Varying a minibinder against N5-carboxyaminoimidazole ribonucleotide mutase

The target is N5-carboxyaminoimidazole ribonucleotide mutase: MRPSSGSTSRARATVATSPPSEASVSAAEPPLVGILVGSESDRERMQPALDELESHGIAHELEVRSAHRTPDAVAEYCRGARGRGLRVLIAGAGLAAALPGVAAAHTDLPVIGVPLRSSKSVLDGLDALLSIAQMPPGVPVACVGVDNARNAALLAVRILGG

The starting minibinder is: GELEEFKEHLKEFDKMHKSWYRILAAFVKIRGPEFSEEEWRKFTKQLIKDLARNQFFIWKGKVVNEEMEKELEKFAEKVWEEVKSGQ

Folding the sequences together gives this model.
Amino acid sequence: MRPSSGSTSRARATVATSPPSEASVSAAEPPLVGILVGSESDRERMQPALDELESHGIAHELEVRSAHRTPDAVAEYCRGARGRGLRVLIAGAGLAAALPGVAAAHTDLPVIGVPLRSSKSVLDGLDALLSIAQMPPGVPVACVGVDNARNAALLAVRILGG
Amino acid sequence: GELEEFKEHLKEFDKMHKSWYRILAAFVKIRGPEFSEEEWRKFTKQLIKDLARNQFFIWKGKVVNEEMEKELEKFAEKVWEEVKSGQ
């Protein structure tokens, strides 16, 4: 029996990972935070969350799943999330921002919604904010400020204990 | 059946989202000159329809069908009239 048999040693800083679809990803640990966006065009707007998780050494992934076009794919991702080791989901969406609510309906993990401003809205992202925050009883979603992906990541760090 | 379930969904949606209608009405009143009434109508109806479809899927796991879309169109127009009047 070796003292170092714990190859998952916690003495070293947690190594963050990016989803496999990221060009720069290289990881030894399964992701703890899953980030969902509805389209590739929203990926860039979530970059501050990725940067923040990376700076904290927290393993994460980002997946593109449209709640409008592929709602079953969103549901399947979320139903399996806990079993894959995910502890927190972050979902960025604009307009009538369905993605955070669909995610929350299919998991018991905490879901943090990031309302994204859309050039197609006369409400400057208030539509996305209210669509996320005004969920019916039984479908809890936390909501950060419009375009504030960084705060979603910071909240995820707090949920993870650090 | 399903159409009656959707009509009940719209009633629940209506009660839950009254704050939305008041917020939109305030925007129309304050910022109305920036956009035409028709632009406000199109935006309001599209937002309400999208929200109601999304929440029907979230709550019931069901996609809106053609009969439901006809009911949704009537509902969205009713909401626009409430928003326009400030009710």

All structures and outcomes here come from computation, and none was measured in an experiment.

What does Trp20Met do in the binder's first helix, where tryptophan rests against the target's Asp127 and Leu130? The variant is predicted to bind better and becomes the parent sequence, the base for further changes. Met20 keeps only the Leu130 contact, so a slim, flexible side chain may suit that leucine without crowding the charged aspartate.

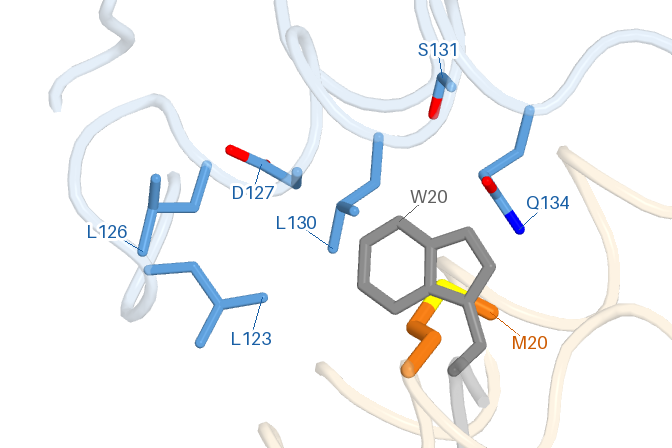
Trp20Met, with the old side chain gray, the new one orange and target residues, including Asp127 and Leu130, blue. Throughout, dashed lines are the polar contacts of just the one model drawn; the text counts only contacts that most of the models share.

What about Phe35Asn, in a binder loop where phenylalanine leans on the target's Val122? This step comes out behind in the prediction, so Phe35 stays. Asparagine hardly reaches the valine, and its small polar amide is probably a poor cover for a nonpolar side chain.

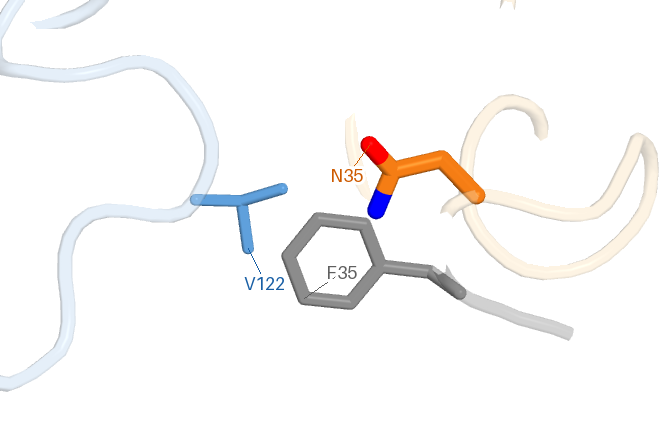
Phe35Asn beside the target's Val122.

How does Gln55Lys fare in the second helix, where glutamine hydrogen-bonds to the backbone of the target's Gln134 and touches Pro136? It is expected to be a much weaker binder and is dropped. The complex cannot be modelled reliably, so the new contacts are unknown. Lysine may be unable to reproduce the amide's hydrogen bond, and its charge could be costly to bury.

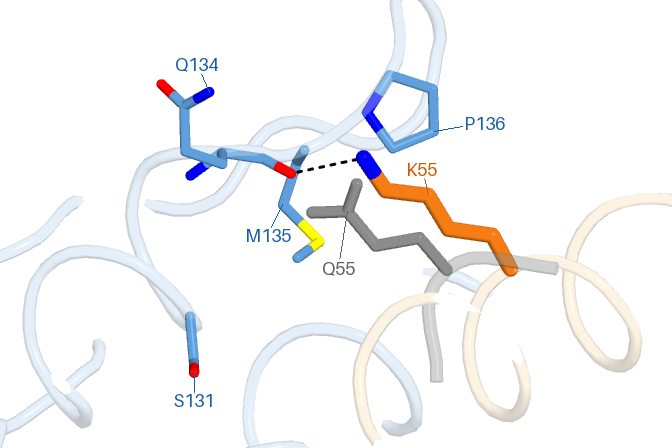
Gln55Lys near the target's Gln134, Met135 and Pro136.

What happens with Leu24Trp, at a first-helix position touching the target's Leu123? Predicted binding is about the same, and the parent sequence keeps leucine. Tryptophan reaches Leu126 as well as Leu123, while binder Met20 meets target Gln134 and binder Arg31 forms a salt bridge with target Asp124. Binder Trp40 loses target Val122, however, so gains and losses may cancel.

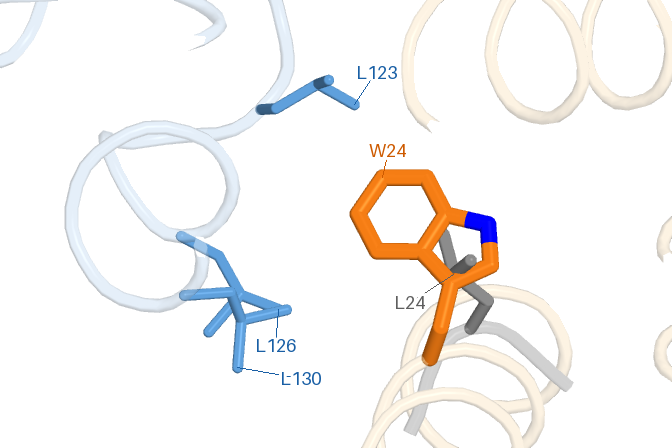
Leu24Trp with the target's Leu123, Leu126 and Leu130.

What comes of Leu47Phe, where the second helix meets the target's Ala96 and Asp127? The change comes out ahead in the prediction and is carried forward. Phenylalanine has the same partners, and the binder's Ile23 now touches the target's Leu130. The larger ring plausibly fills this space more completely.

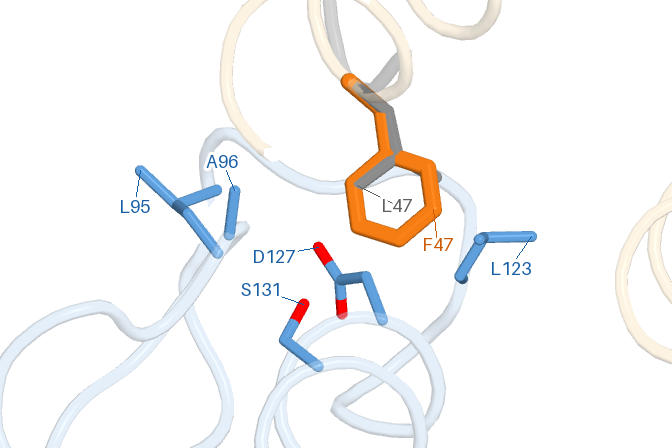
Leu47Phe among the target's Ala96, Leu123 and Asp127.

Does Phe43Tyr matter, adding a hydroxyl to a second-helix ring that lies against the target's Ser121, Val122 and Leu123? The two versions come out roughly level in the prediction, and tyrosine is not adopted. It keeps Val122 and Leu123, loses Ser121 and hydrogen-bonds to the target's Asp127. That bond may only repay the cost of taking both polar groups out of water.

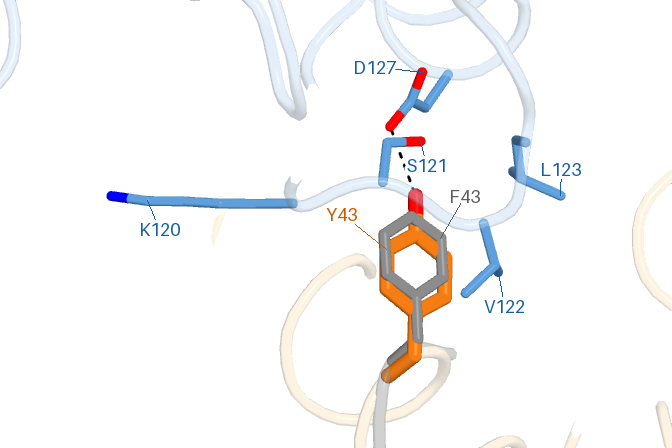
Phe43Tyr with the target's Ser121, Val122, Leu123 and Asp127.

How does Leu24Phe compare, putting a different ring in place of the leucine beside the target's Leu123? Predicted binding hardly moves, so Leu24 remains. Phenylalanine touches the same target residue. Since leucine, tryptophan and phenylalanine fare alike, this position seems tolerant of size among large nonpolar side chains.

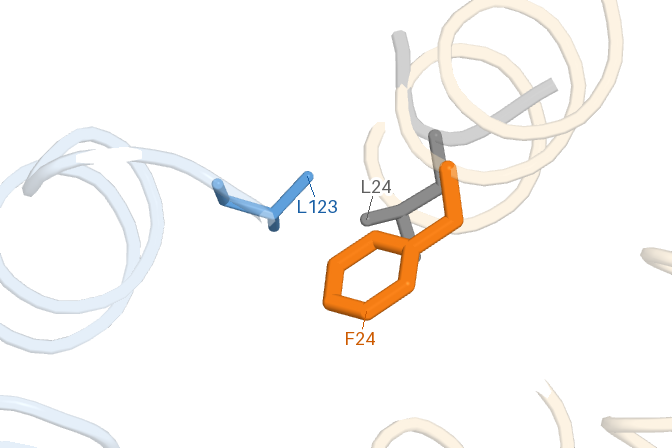
Leu24Phe beside the target's Leu123.

What does Phe35His do to the loop's contact with the target's Val122? This variant is expected to be a stronger binder and becomes the parent sequence. Histidine still lies against the valine, and binder Ile23 gains a contact with target Leu126. A more polar ring may suit a partly exposed loop while providing the flat face that asparagine lacks.

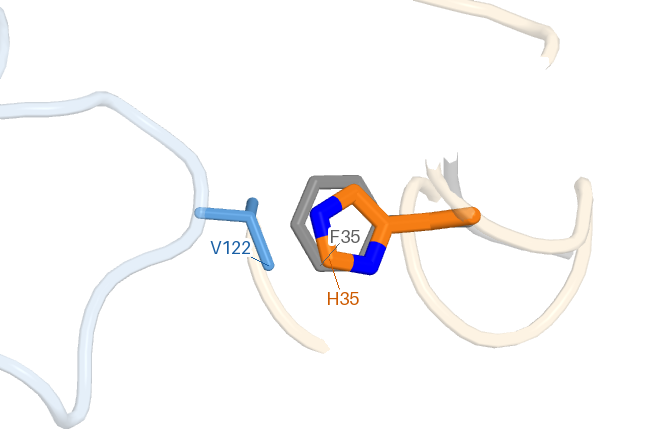
Phe35His beside the target's Val122.

Is there an effect from His9Leu, at a first-helix position with no lasting target contact? The variant is predicted to bind worse and is set aside. Leucine makes no lasting contact either, so the interface does not explain the result.

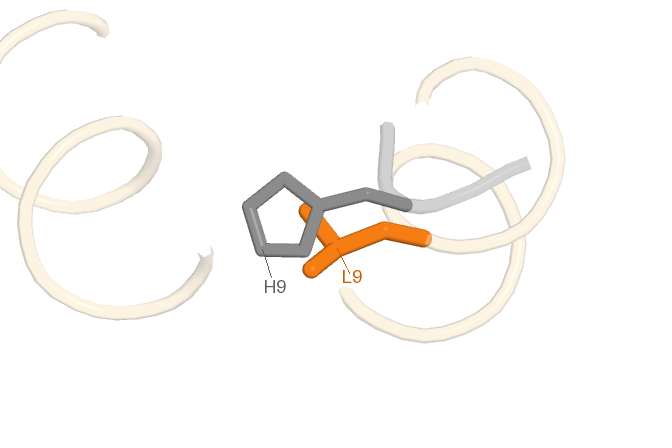
His9Leu, with no target residue close enough to be drawn.

And His35Lys, which replaces the ring on the target's Val122 with a flexible, charged chain? It comes out behind in the prediction, leaving His35 in place. Lysine still touches the valine, but binder His17 loses its hydrogen bond to target Gln134, and binder Ile23 and Phe43 lose target Leu126 and Leu95, respectively. A ring in this loop may help seat the neighboring helices.

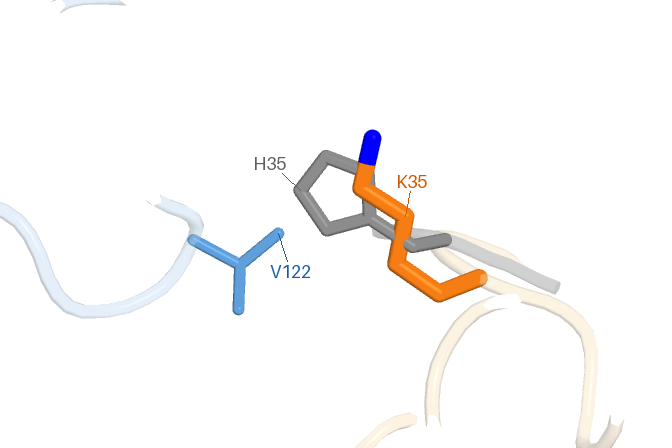
His35Lys next to the target's Val122.

What follows from Ile58Asn, where the second helix nestles against the target's Gly101, Val102, Met135 and Val139? The design is predicted to bind far worse, and isoleucine stays. Asparagine retains only Gly101 and Val102, and binder Trp59 parts from target Pro137. The likely cause is a polar amide sitting in a hydrophobic pocket that it fills poorly.

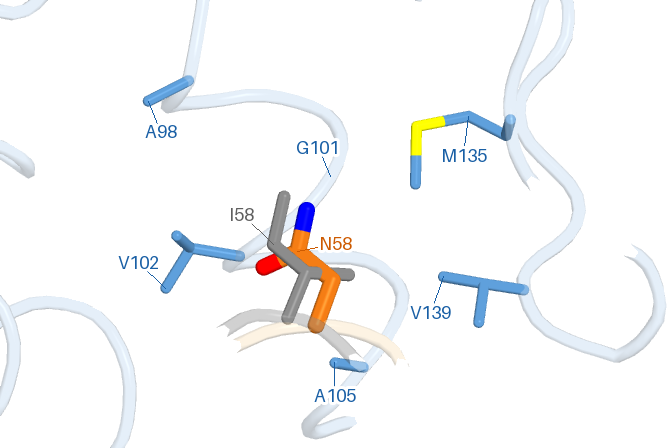
Ile58Asn among the target's Gly101, Val102, Met135 and Val139.

What about Met68Ala, which shortens a third-helix residue that has no consistent contact with the target? The prediction is essentially unchanged, and the parent sequence keeps methionine. Alanine also stays out of the interface, suggesting that this side chain matters little for recognition.

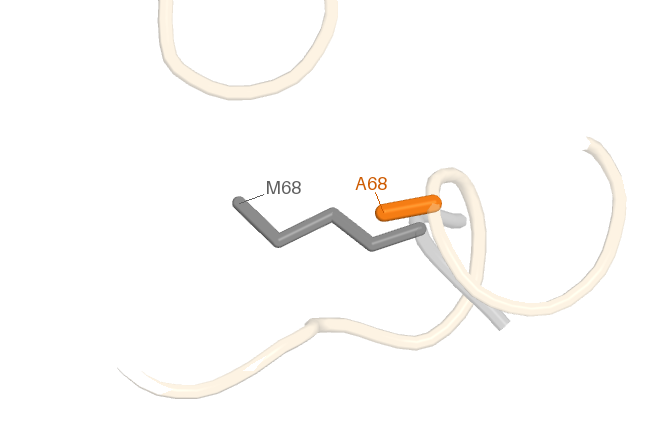
Met68Ala, with no target residue near enough to show.

How does the design respond to Phe47Ala, given that the ring in the parent sequence touches the target's Ala96, Leu123 and Asp127? This step comes out far behind in the prediction and is discarded. Alanine only grazes those residues, and binder Leu24 and Phe43 lose target Leu123 and Leu95. Binder Trp40, Phe43 and Asp50 pick up target Leu123, Lys120 and Ala96, respectively, apparently without compensating. With phenylalanine ahead of both leucine and alanine, position 47 seems to need bulk.

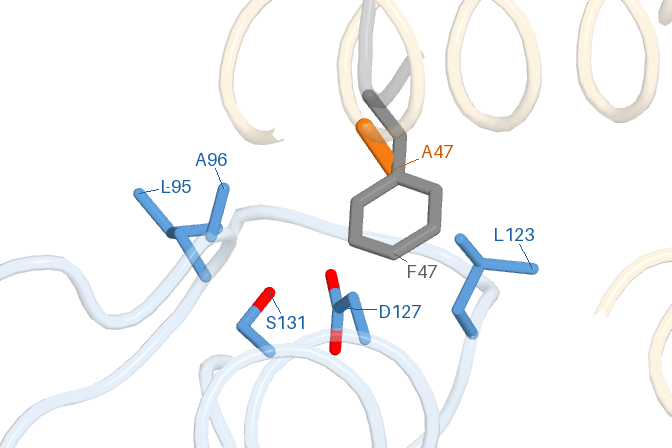
Phe47Ala among the target's Leu95, Ala96, Leu123 and Asp127.

What happens when Phe43Gly removes a ring that touches the target's Leu95, Ser121, Val122 and Leu123? The variant is predicted to bind better, and glycine joins the parent sequence. It only brushes Val122 and Leu123, but binder Leu24 and Phe47 now reach target Leu130, which binder Ile23 gives up, and binder Arg31 meets target Asp124. Without the bulk of phenylalanine or tyrosine here, the helices may settle more comfortably onto the target.

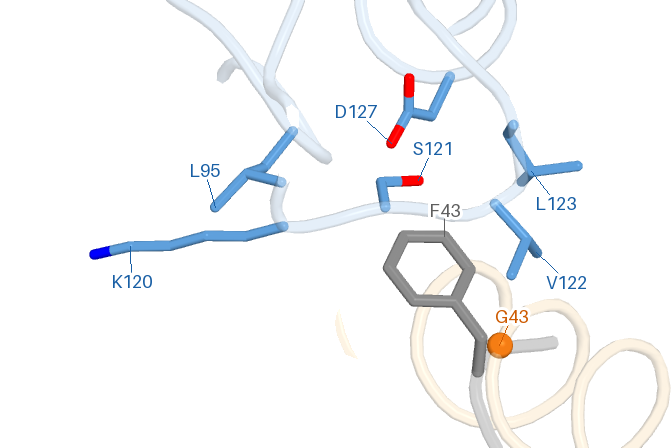
Phe43Gly with the target's Leu95, Ser121, Val122 and Leu123.

How does Asp50Val fare, where a second-helix aspartate sits against the target's Ala96? It is expected to be a weaker binder, so Asp50 is retained. Valine touches the same alanine, and the contacts offer no explanation, though its branched shape may sit less easily in the helix.

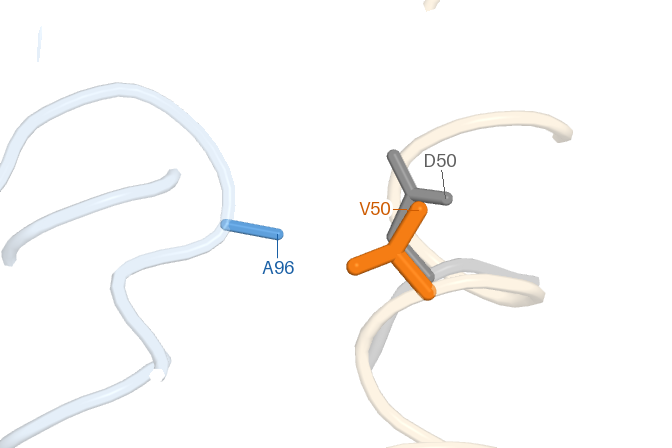
Asp50Val beside the target's Ala96.

What does His35Tyr do, exchanging the ring on the target's Val122 for a larger one? It comes out about even in the prediction, and histidine stays. Tyrosine also covers the valine. Histidine and tyrosine both combine a ring with a polar group, which may be what distinguishes them from phenylalanine, asparagine and lysine here.

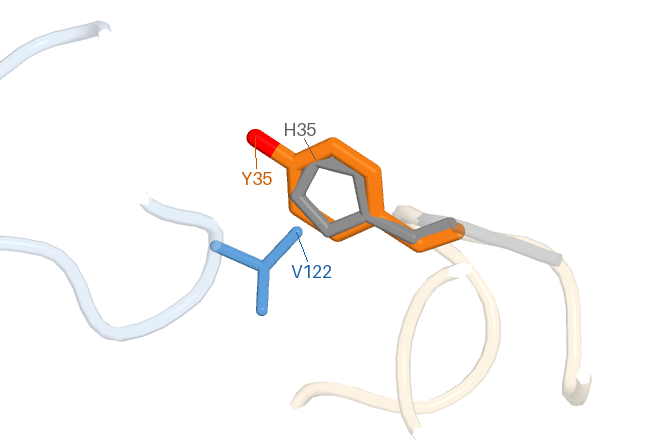
His35Tyr next to the target's Val122.

The best design overall carries Trp20Met/Phe35His/Phe43Gly/Leu47Phe and is predicted to bind far better than the start, with a confidently modelled interface. Its sequence is: GELEEFKEHLKEFDKMHKSMYRILAAFVKIRGPEHSEEEWRKGTKQFIKDLARNQFFIWKGKVVNEEMEKELEKFAEKVWEEVKSGQ

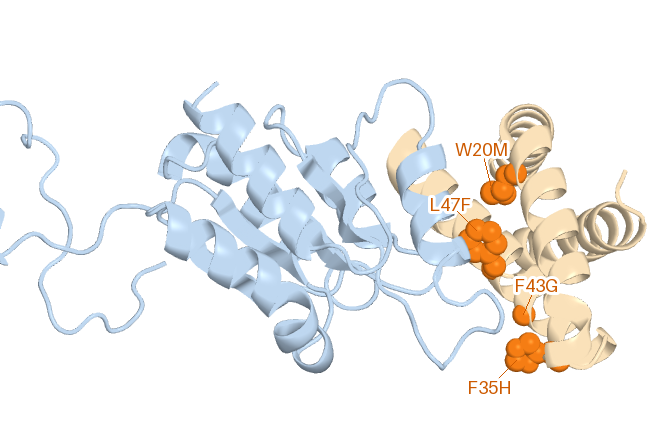
The whole final complex, with the target pale blue, the binder pale orange and the side chains that differ from the start as orange spheres.

For this target, the predictions favor a second helix with a bulky hydrophobic residue at position 47, facing the target's Ala96, Leu123, Asp127 and Leu130, and a nonpolar one at 58, filling the pocket at the target's Val102, Met135 and Val139. Between them, they favor glutamine at 55, hydrogen-bonded to the backbone of target Gln134. Binder Asn54 also bonds to the target backbone in the model, at Ala96, but its contribution is untested.

Around that core, the predictions favor methionine over tryptophan at binder position 20, a polar ring at 35 to cover the target's Val122, and glycine over an aromatic residue at 43. Position 24 accepts leucine or a larger hydrophobic ring. The changes most worth avoiding are alanine at 47, lysine at 55 and asparagine at 58, with smaller predicted penalties for asparagine or lysine at 35, valine at 50 and leucine at 9.